# Reading an interface one substitution at a time: a nanobody against a Rap1a-type immunity protein

## The starting design

The target is the Rap1a immunity protein domain-containing protein from Aestuariivirga litoralis; the sequence used may be one domain of it. The binder is a nanobody, a single antibody domain that usually meets its target through three loops, called CDR1, CDR2 and CDR3. Every structure and every effect on binding described here was computed, and none was measured. Numbering runs sequentially along each chain.

Target sequence: MSQSGVMTGADLLDICQPQTIDPVYRLKLSECTGYIIGVSDTFDCKNKALGFNWDSARFNNQQKLVATVIEWMHFHPNYLHYQASGLVASALAGTYPCPSSIAGQ

Starting design: QVQLQESGGGLVQAGGSLRLSCAASGNISSFFLMGWYRQAPGKEREFVAGINSNGDTNYADSVKGRFTISRDNAKNTVYLQMNSLKPEDTAVYYCAVFKRGTSDIGYSYFYWGQGTQVTVSS

Predicted structure:
């Protein structure tokens, strides 16, 4: 975890990929899932912060949602030094864009 | 099981070019990302280039404009065209593929190749 107390994208990915022999394996996976789902619950197409919104109506599978965010972060490793919450938001906004009529383009 | 075989490394003068290839065996239809990483002696492995299942590409800032990643889906092969090579590009280059996991066993897995040495002389 970073010295600032702010979780970076790299920190989040580490807890999402624990070794199976790790005695706190399930705790780390629960923390990973909880972090990403927590961010996903904060905004929708009518409410945004940090300049982001996403179409939460397209969420139909928690595991797929979490996996999609993790995949996005692996695709953008040059961003992993930034704050994890912003990266999760970026992944959600990029993967689940709001319809043009709602988001105002 | 996935096996990756890199090829195309070698010694080249600065300003030169190399093309790396990574042939994947097994069932790769489930991979969401394929890419290249490199590791110089005494340094951590670093991202070079990636290509996702949609064909979107991403590059490290240090190689953008000089390197091009591409894939041939029929041959299960990923390529890295490296132009305008510099001595700082000297490293072992690893091919990597990423497979989606599950919450019971993690959310992603990496499969790595054995690596191919690239040495750029001044």
């Amino acid at each position: 975890m970073s010295q600032s107390g702010v979780m970076t994208g790299a920190d989040l990915l580490d807890i999402c990929q624990p070794q199976t022999i790790d005695p706190v394996y399930r705790l780390k996976l629960s923390e990973c899932t909880g972090y990403i789902i927590g961010v996903s619950d904060t905004f929708d197409c009518k409410n945004k912060a940090l300049g982001f919104n996403w179409d939460s109506a397209r969420f139909n599978n928690q595991q797929k949602l979490v996996a999609t965010v993790i995949e996005w972060m692996h695709f953008h490793p040059n961003y992993l030094h930034y704050q994890a919450s912003g990266l999760v938001a970026s992944a959600l906004a990029g993967t689940y864009p709001c319809p043009s009529s709602i988001a105002g383009q | 099981q996935v096996q990756l075989q890199e090829s195309g490394g070698g010694l080249v003068q600065a300003g030169g070019s190399l093309r790396l290839s990574c042939a994947a065996s097994g069932n790769i239809s489930s991979f969401f990302l394929m890419g290249w990483y490199r590791q110089a002696p005494g340094k951590e492995r670093e991202f070079v280039a990636g290509i996702n299942s949609n064909g979107d590409t991403n590059y490290a800032d240090s190689v953008k404009g000089r390197f091009t990643i591409s894939r041939d889906n029929a041959k299960n092969t990923v390529y890295l065209q490296m132009n305008s090579l510099k001595p700082e590009d000297t490293a072992v280059y690893y091919c990597a593929v990423f497979k989606r996991g599950t919450s019971d066993i993690g959310y992603s897995y990496f499969y790595w190749g054995q690596g191919t040495q690239v040495t750029v002389s001044s």

The starting design could not be placed on the target with any confidence, so its contacts were unknown. Its CDR3 is long and mixes aromatic, charged and small residues. Each candidate below changed two binder residues in the best design so far, and its substitutions were carried forward only if predicted binding improved.

## Loop positions 32, 58, 102, 104 and 107

The first candidate was N58L/D104T, with one substitution in CDR2 and one in CDR3. Predicted binding was reduced, and the starting design was kept. Leucine gave up asparagine's polar side chain, and threonine gave up aspartate's negative charge. Neither version had a trustworthy placement, so no contact explains the result.

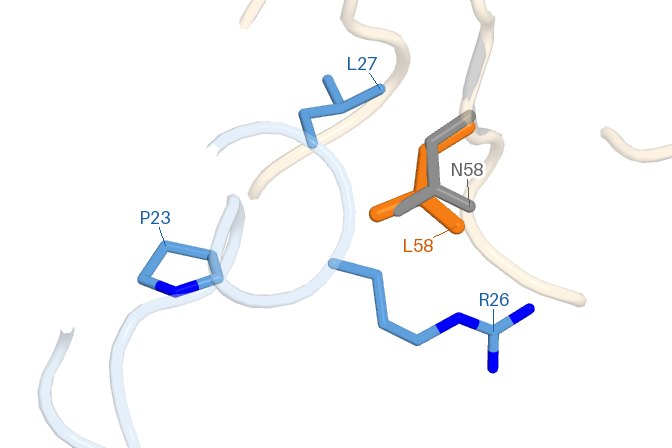
N58L, with the old side chain in gray, the new one in orange and target residues P23, R26 and L27 in blue; the old binder is laid onto the new pose. Dashes in these pictures mark polar contacts in a single prediction; only those that persist from model to model count as bonds in the text.

The next candidate was F32V/Y107K, which trimmed an aromatic residue in CDR1 and put a positive charge in CDR3. Predicted binding was unchanged, and the substitutions were not carried forward. The placement was still uncertain, so the contacts cannot say whether two effects cancelled or neither residue mattered.

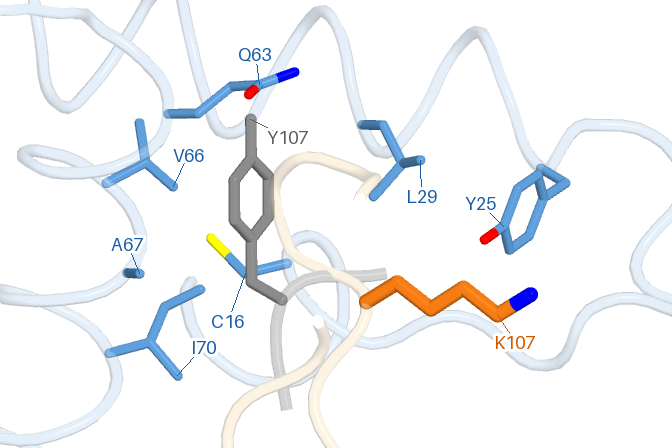
Y107K, shown with target residues C16, Y25, L29, Q63, V66, A67 and I70.

T102E/Y107K kept the lysine and added a negative charge nearby in CDR3. Predicted binding was weaker, and the starting design stayed in place. Y107K had just appeared in a candidate with no net change, which casts some suspicion on T102E, but neither substitution was tested alone. Again there were no reliable contacts to consult.

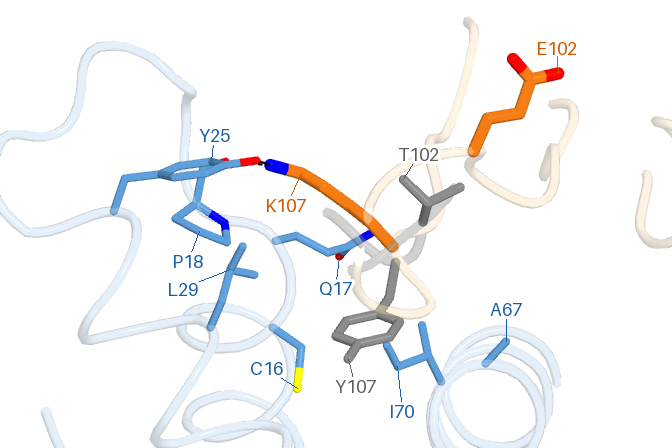
Y107K and T102E, shown with target residues C16, Q17, P18, Y25, L29, A67 and I70.

## Positions 33, 50, 52, 58 and 106

L33V/G106F shortened a nonpolar side chain in CDR1 and gave CDR3 a phenylalanine where glycine had no side chain at all. Predicted binding improved, and this became the best design so far. It could now be placed with confidence. The binder's V33 lay against the target's H74 and F75, while F106 rested on L29 and V66. A likely reason is that F106 offered a large nonpolar surface to nonpolar target residues, though V33 may have contributed too.

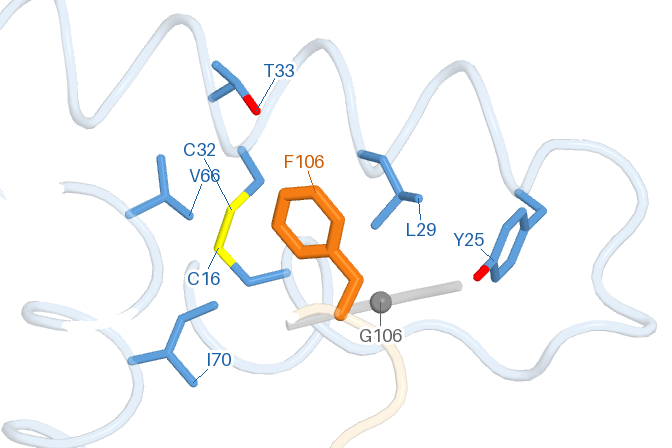
G106F, shown with target residues C16, Y25, L29, C32, T33, V66 and I70.

G50S/N52D changed two neighbouring parts of CDR2. Predicted binding was much weaker, and the best design so far was kept. Before the change, N52 sat against the target's F75, and G50 only grazed the same ring. Afterwards the confident placement was gone. Aspartate carries a charge that asparagine lacks, which may have suited the aromatic F75 poorly, but the serine could also have contributed.

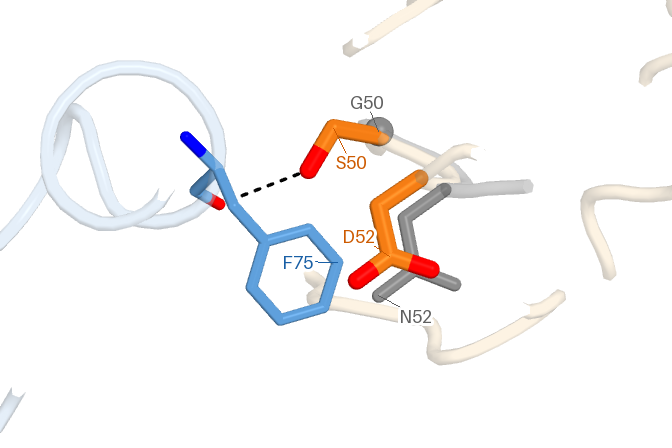
N52D and G50S, shown with target residue F75.

V33S/N58H made CDR1 more polar and replaced an asparagine in CDR2 with a ring. Predicted binding was greatly reduced, and neither substitution was kept. V33 had been touching H74 and F75. The side chain of N58 had been hydrogen-bonded to the backbone of F75 and to N78, while also lying against F75. No confident placement survived. Serine offers less nonpolar surface than valine, and histidine differs in shape from asparagine, so either loss is a plausible cause.

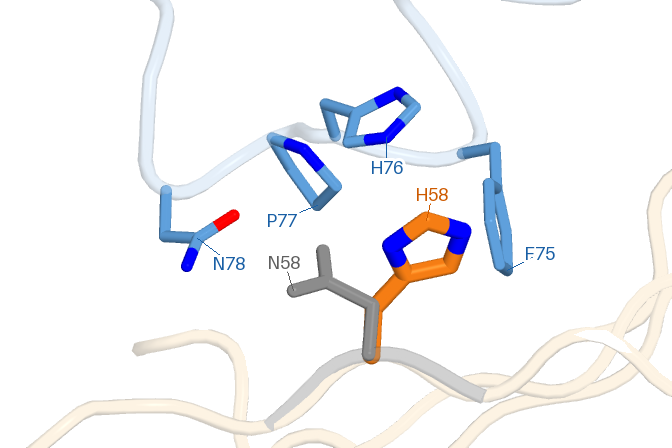
N58H, laid onto the earlier design's pose, with target residues F75, H76, P77 and N78.

## CDR3 positions 98, 106, 107 and 110, with CDR1 position 32

F98Y/Y107K added a hydroxyl group at one CDR3 position and removed an aromatic ring at another. Predicted binding was stronger, so this became the best design so far. F98 had touched the target's I70, E71 and H74; Y98 kept E71 and H74 but let go of I70. K107 lost the contact that Y107 had made with T20, while R100 gained one with E71. Tyrosine's polar group may be more at home beside E71 and H74, though the pair was not separated.

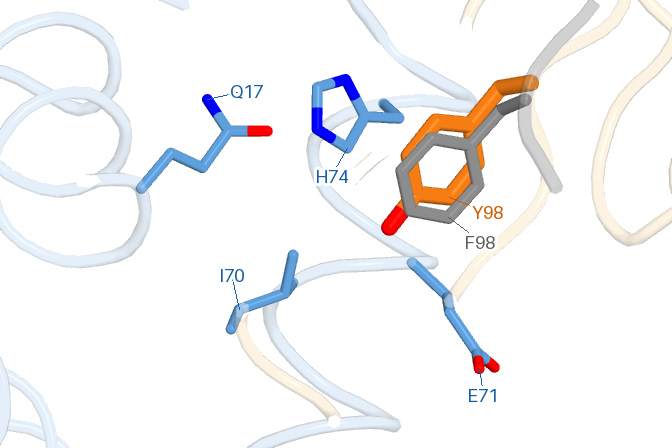
F98Y, shown with target residues Q17, I70, E71 and H74.

F106L/F110W exchanged one CDR3 phenylalanine for a smaller nonpolar residue and the other for a larger aromatic one. Predicted binding fell sharply, and the best design so far stood. F106 had reached C16, L29, C32, V66 and I70. L106 met only Q63, V66 and A67, whereas W110 still touched H74 as F110 had. Contacts from R100 to E71 and from I105 to V66 also disappeared. The smaller leucine probably covered the nonpolar patch less well, but a cost from tryptophan cannot be excluded.

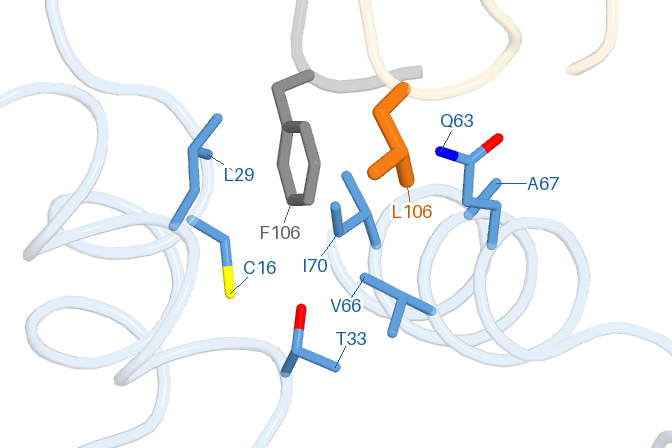
F106L, shown with target residues C16, L29, T33, Q63, V66, A67 and I70.

F32K/F110S replaced an aromatic residue with a charged one in CDR1 and with a small polar one in CDR3. Predicted binding was weaker, and the substitutions were dropped. K32 still lay against E71, but S110 had almost no contact with H74, which F110 had covered. V33 regained H74, while R100 lost E71 and F106 lost C32. The missing aromatic surface at position 110 is one plausible reason.

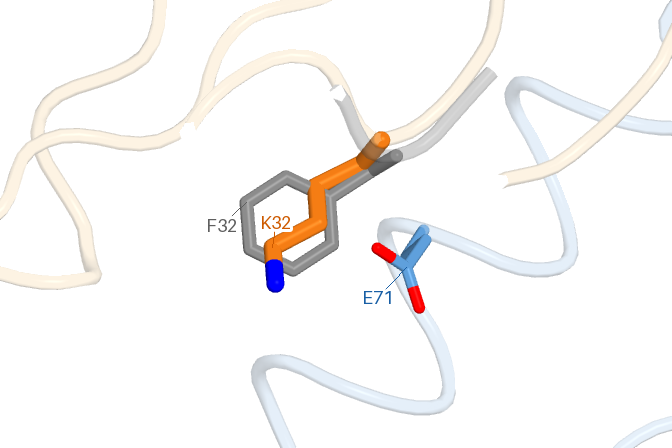
F32K, shown with target residue E71.

## Positions 50, 52, 58, 100, 101 and 110

G50T/R100I added a side chain in CDR2 and removed a positive charge from CDR3. Predicted binding was reduced, and the best design so far was retained. T50 actually gained contacts: a side-chain hydrogen bond to the backbone of F75, and packing against F75 and P77. R100 had formed a salt bridge with E71 and touched A67; I100 kept only A67. Losing the attraction between opposite charges may have outweighed the gain at position 50.

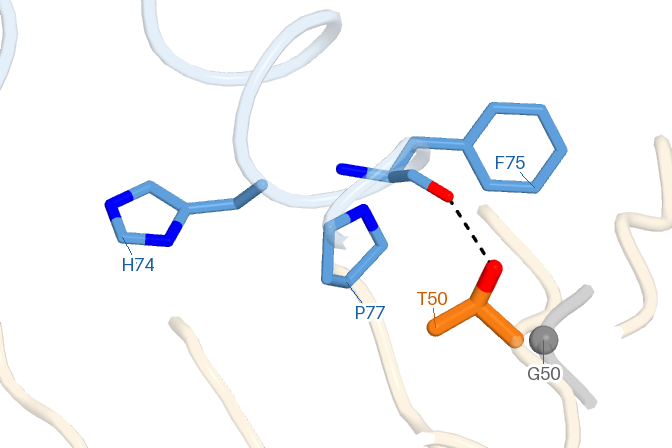
G50T, shown with target residues H74, F75 and P77.

N52I/N58Y replaced both CDR2 asparagines, one with a nonpolar residue and the other with a bulky aromatic. Predicted binding was far weaker, and the design was not carried forward. The contact of N52 with F75, and the hydrogen bonds of N58 to the F75 backbone and N78, could no longer be placed with confidence. Isoleucine cannot hydrogen-bond through its side chain, and tyrosine is much larger than asparagine, so both are suspects.

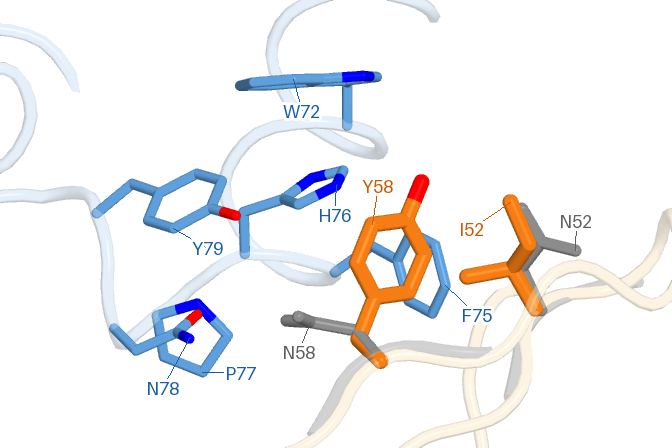
N58Y and N52I, laid onto the earlier design's pose, with target residues W72, F75, H76, P77, N78 and Y79.

G101D/F110Y introduced a negative charge and a hydroxyl group into CDR3. Predicted binding improved, giving a new best design so far. D101 had no steady contact with the target, and neither had G101. Y110 kept the contact with H74 and added a hydrogen bond to it. Contact with E71 passed from F32 to F31, and Y98 moved off E71. The added polar interaction is a reasonable explanation, although D101 was never tested separately.

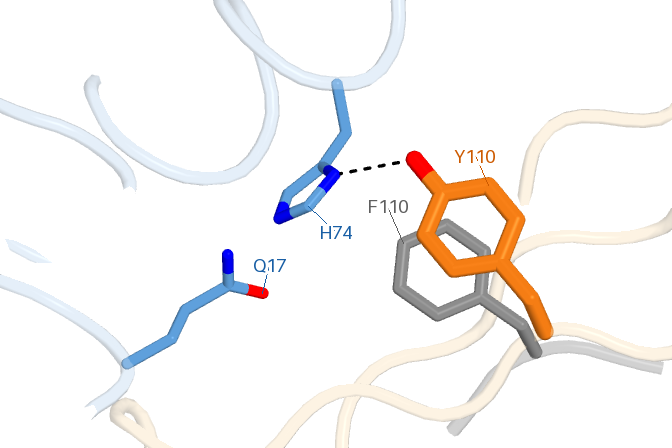
F110Y, shown with target residues Q17 and H74.

## Positions 31, 56, 100, 105, 106 and 110

D56S/F106Y removed a charge from CDR2 and added a hydroxyl group to the aromatic residue at 106. Predicted binding was weaker, and the best design so far remained. S56 still touched F75, as D56 had. Y106 kept L29, C32 and V66 and gained a hydrogen bond to T33, but lost I70; F31 also lost E71. A polar group may fit this largely nonpolar patch less well, even with a new hydrogen bond.

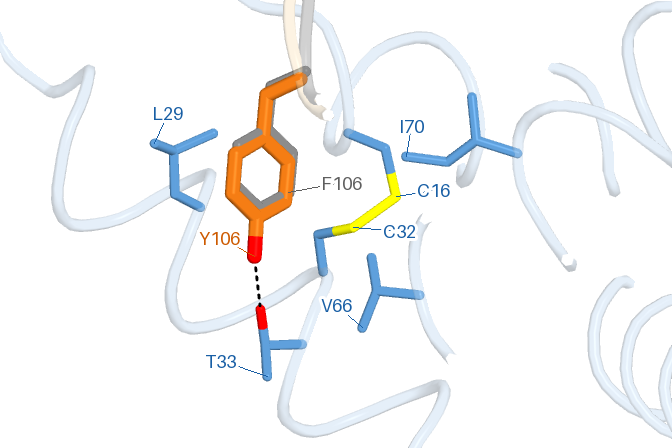
F106Y, shown with target residues C16, L29, C32, T33, V66 and I70.

F31R/F106T put a positive charge in CDR1 and a small polar residue in CDR3. Predicted binding was reduced, and neither substitution was kept. R31 formed a salt bridge with E71, yet T106 touched only Q63, where F106 had covered L29, C32, V66 and I70. Y98 picked up E71 as R100 lost its packing there, and I105 exchanged V66 and A67 for K64. The lost nonpolar surface at 106 probably cost more than the new salt bridge returned.

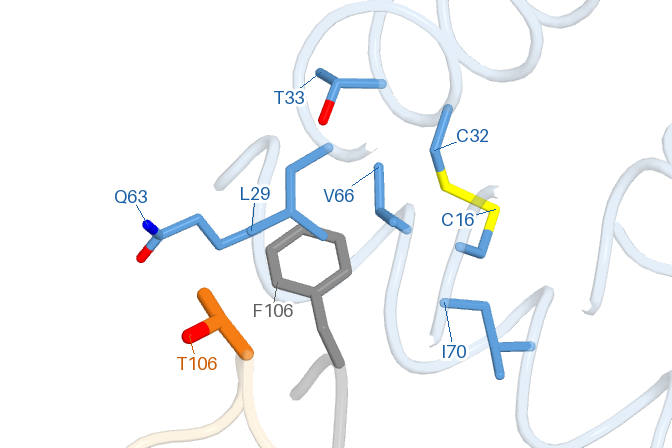
F106T, shown with target residues C16, L29, C32, T33, Q63, V66 and I70.

D56I/Y110S placed a nonpolar residue in CDR2 and a small one in CDR3. Predicted binding was weaker, and the best design so far held. I56 still rested on F75, but S110 lost both the packing and the hydrogen bond that Y110 had made with H74. The backbone hydrogen bond from Y59 to N78 went too, and F32 replaced F31 at E71 while also reaching H74. Serine's small size plausibly explains the loss at 110; the effect of I56 remains unclear.

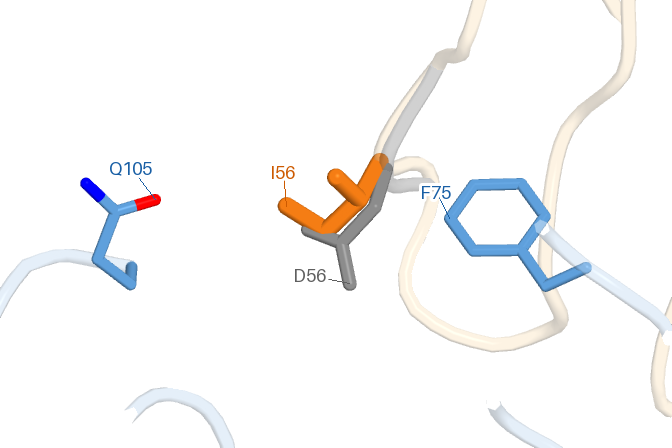
D56I, shown with target residues F75 and Q105.

D56F/R100L brought an aromatic ring to CDR2 and again removed the arginine's charge from CDR3. Predicted binding was reduced, and the parent design was kept. F56 maintained contact with F75. L100 touched A67 and E71 but could not form the salt bridge R100 had made with E71. Y98 gained a hydrogen bond to H74, F32 took over from F31 at E71, and F106 lost C32. The missing charge pair is a likely contributor.

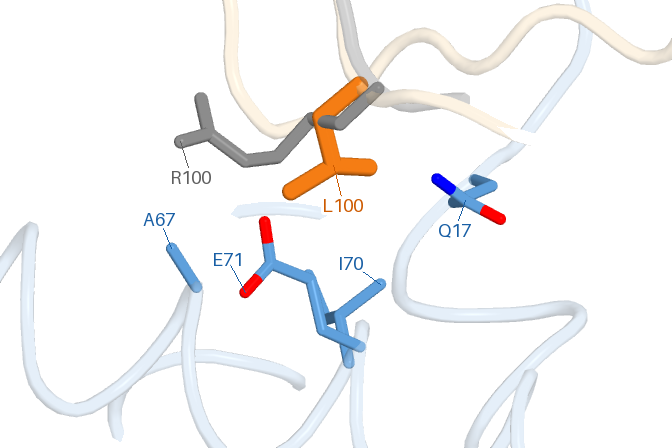
R100L, shown with target residues Q17, A67, I70 and E71.

F31R/I105Y combined the CDR1 arginine with a larger, more polar side chain in CDR3. Predicted binding was weaker, so the best design so far did not change. R31 again formed a salt bridge with E71, but R100 lost its packing there. Y105 kept Q63 and A67 and exchanged V66 for K64, while F106 gave up C32 and I70 for Q63. Tyrosine's bulk may have disturbed the nonpolar contacts around it, though R31 could share the cost.

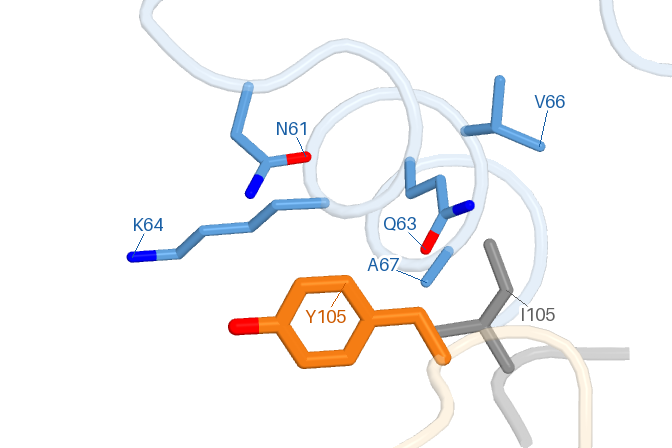
I105Y, shown with target residues N61, Q63, K64, V66 and A67.

## Positions 32 and 108, then 58 and 106

F32V/S108G reduced the side chains in CDR1 and CDR3. Predicted binding was stronger, and this became the best design so far. V32 touched E71, which F32 had not been doing. G108 gave up the hydrogen bond that S108 had made to Q17 and only just met that residue. In exchange, Y98 formed hydrogen bonds to Q17 and H74, and the backbone of F106 formed one to Q17. F31 and R100 lost packing on E71, and I105 lost V66. Smaller side chains may have let the loops settle differently, but the two effects were not separated.

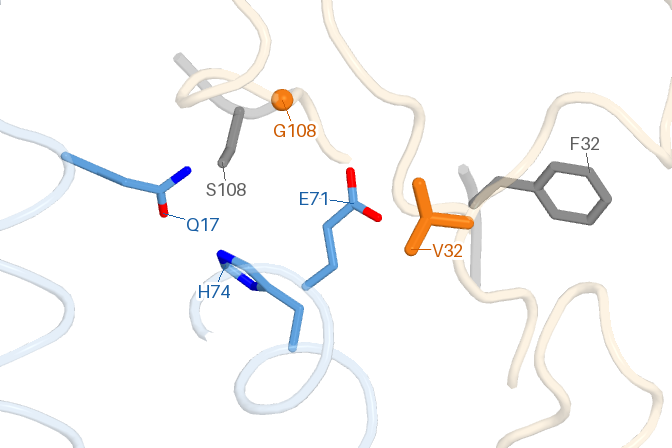
S108G and F32V, shown with target residues Q17, E71 and H74.

N58T/F106W altered the CDR2 asparagine and enlarged the aromatic residue in CDR3. Predicted binding was reduced, and neither substitution was carried forward. T58 still touched F75 but lost H76 and the hydrogen bonds to the F75 backbone and N78. W106 covered L29, C32, V66 and I70, yet the backbone hydrogen bond to Q17 was gone. R100 regained packing on E71, and I105 on V66. Those lost hydrogen bonds offer a plausible reason, with the blame shared between the two positions.

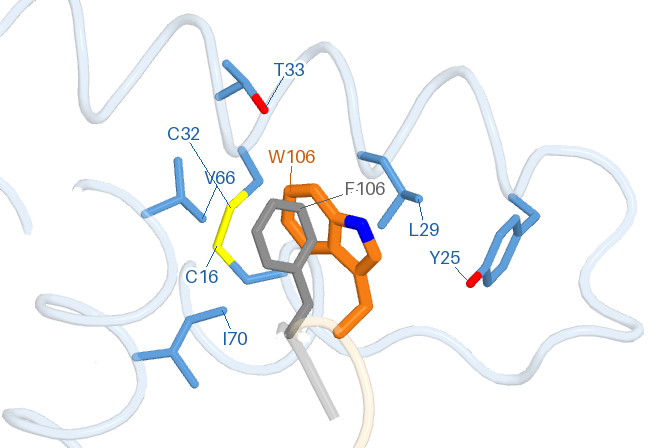
F106W, shown with target residues C16, Y25, L29, C32, T33, V66 and I70.

The best design overall was therefore the one carrying F32V/S108G on top of L33V/G106F, F98Y/Y107K and G101D/F110Y. Its predicted binding was far stronger than that of the starting design, and its placement was confident.

Final design: QVQLQESGGGLVQAGGSLRLSCAASGNISSFVVMGWYRQAPGKEREFVAGINSNGDTNYADSVKGRFTISRDNAKNTVYLQMNSLKPEDTAVYYCAVYKRDTSDIFKGYYYWGQGTQVTVSS

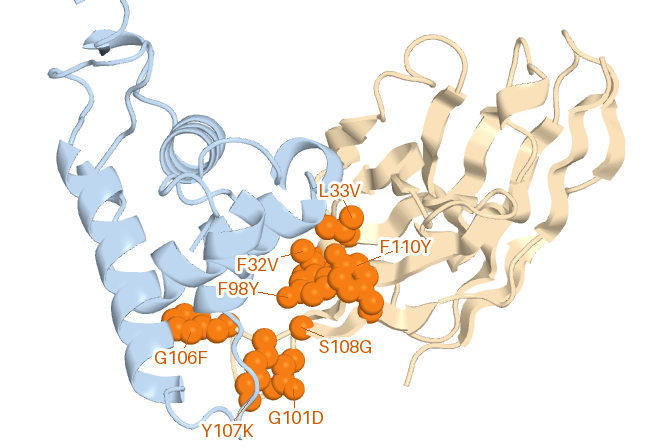
The whole final complex, with the target in pale blue, the binder in pale orange and the side chains that differ from the start as orange spheres.

## What this target wants from a binder

The predictions favor phenylalanine at position 106, against the nonpolar patch around the target's V66, A67 and I70. Leucine, tyrosine, threonine and tryptophan all came with weaker predicted binding there, though always beside a second substitution. Nearby, I105 adds nonpolar contact with Q63 and A67, and the one candidate with tyrosine there fared worse.

Around H74, they favor tyrosines at 98 and 110, which combine an aromatic face with a hydrogen bond. Serine at 110 lost nearly all contact in both candidates that carried it. At position 100, arginine suits the negative charge of E71; isoleucine and leucine both gave up the salt bridge. More positive charge is not automatically better, since F31R came with weaker predicted binding twice despite pairing with E71.

In CDR2, asparagine at 58 is the strongest suggestion, with its hydrogen bonds to the F75 backbone and N78. Every replacement tried there accompanied a loss. N52 also looks worth keeping, and small, nonpolar V33 suits the same region better than serine did. D56 is less certain: its replacements all kept F75, and their partners may explain the losses. Side chains added at G50 did not help in either combination.

What to avoid, then, is polar or undersized side chains at 106, loss of the aromatic ring at 110, loss of the charge at 100, and casual changes to N58. The benefits of G101D, Y107K and S108G remain unproven individually, because each arrived with a partner and made little or no direct contact of its own.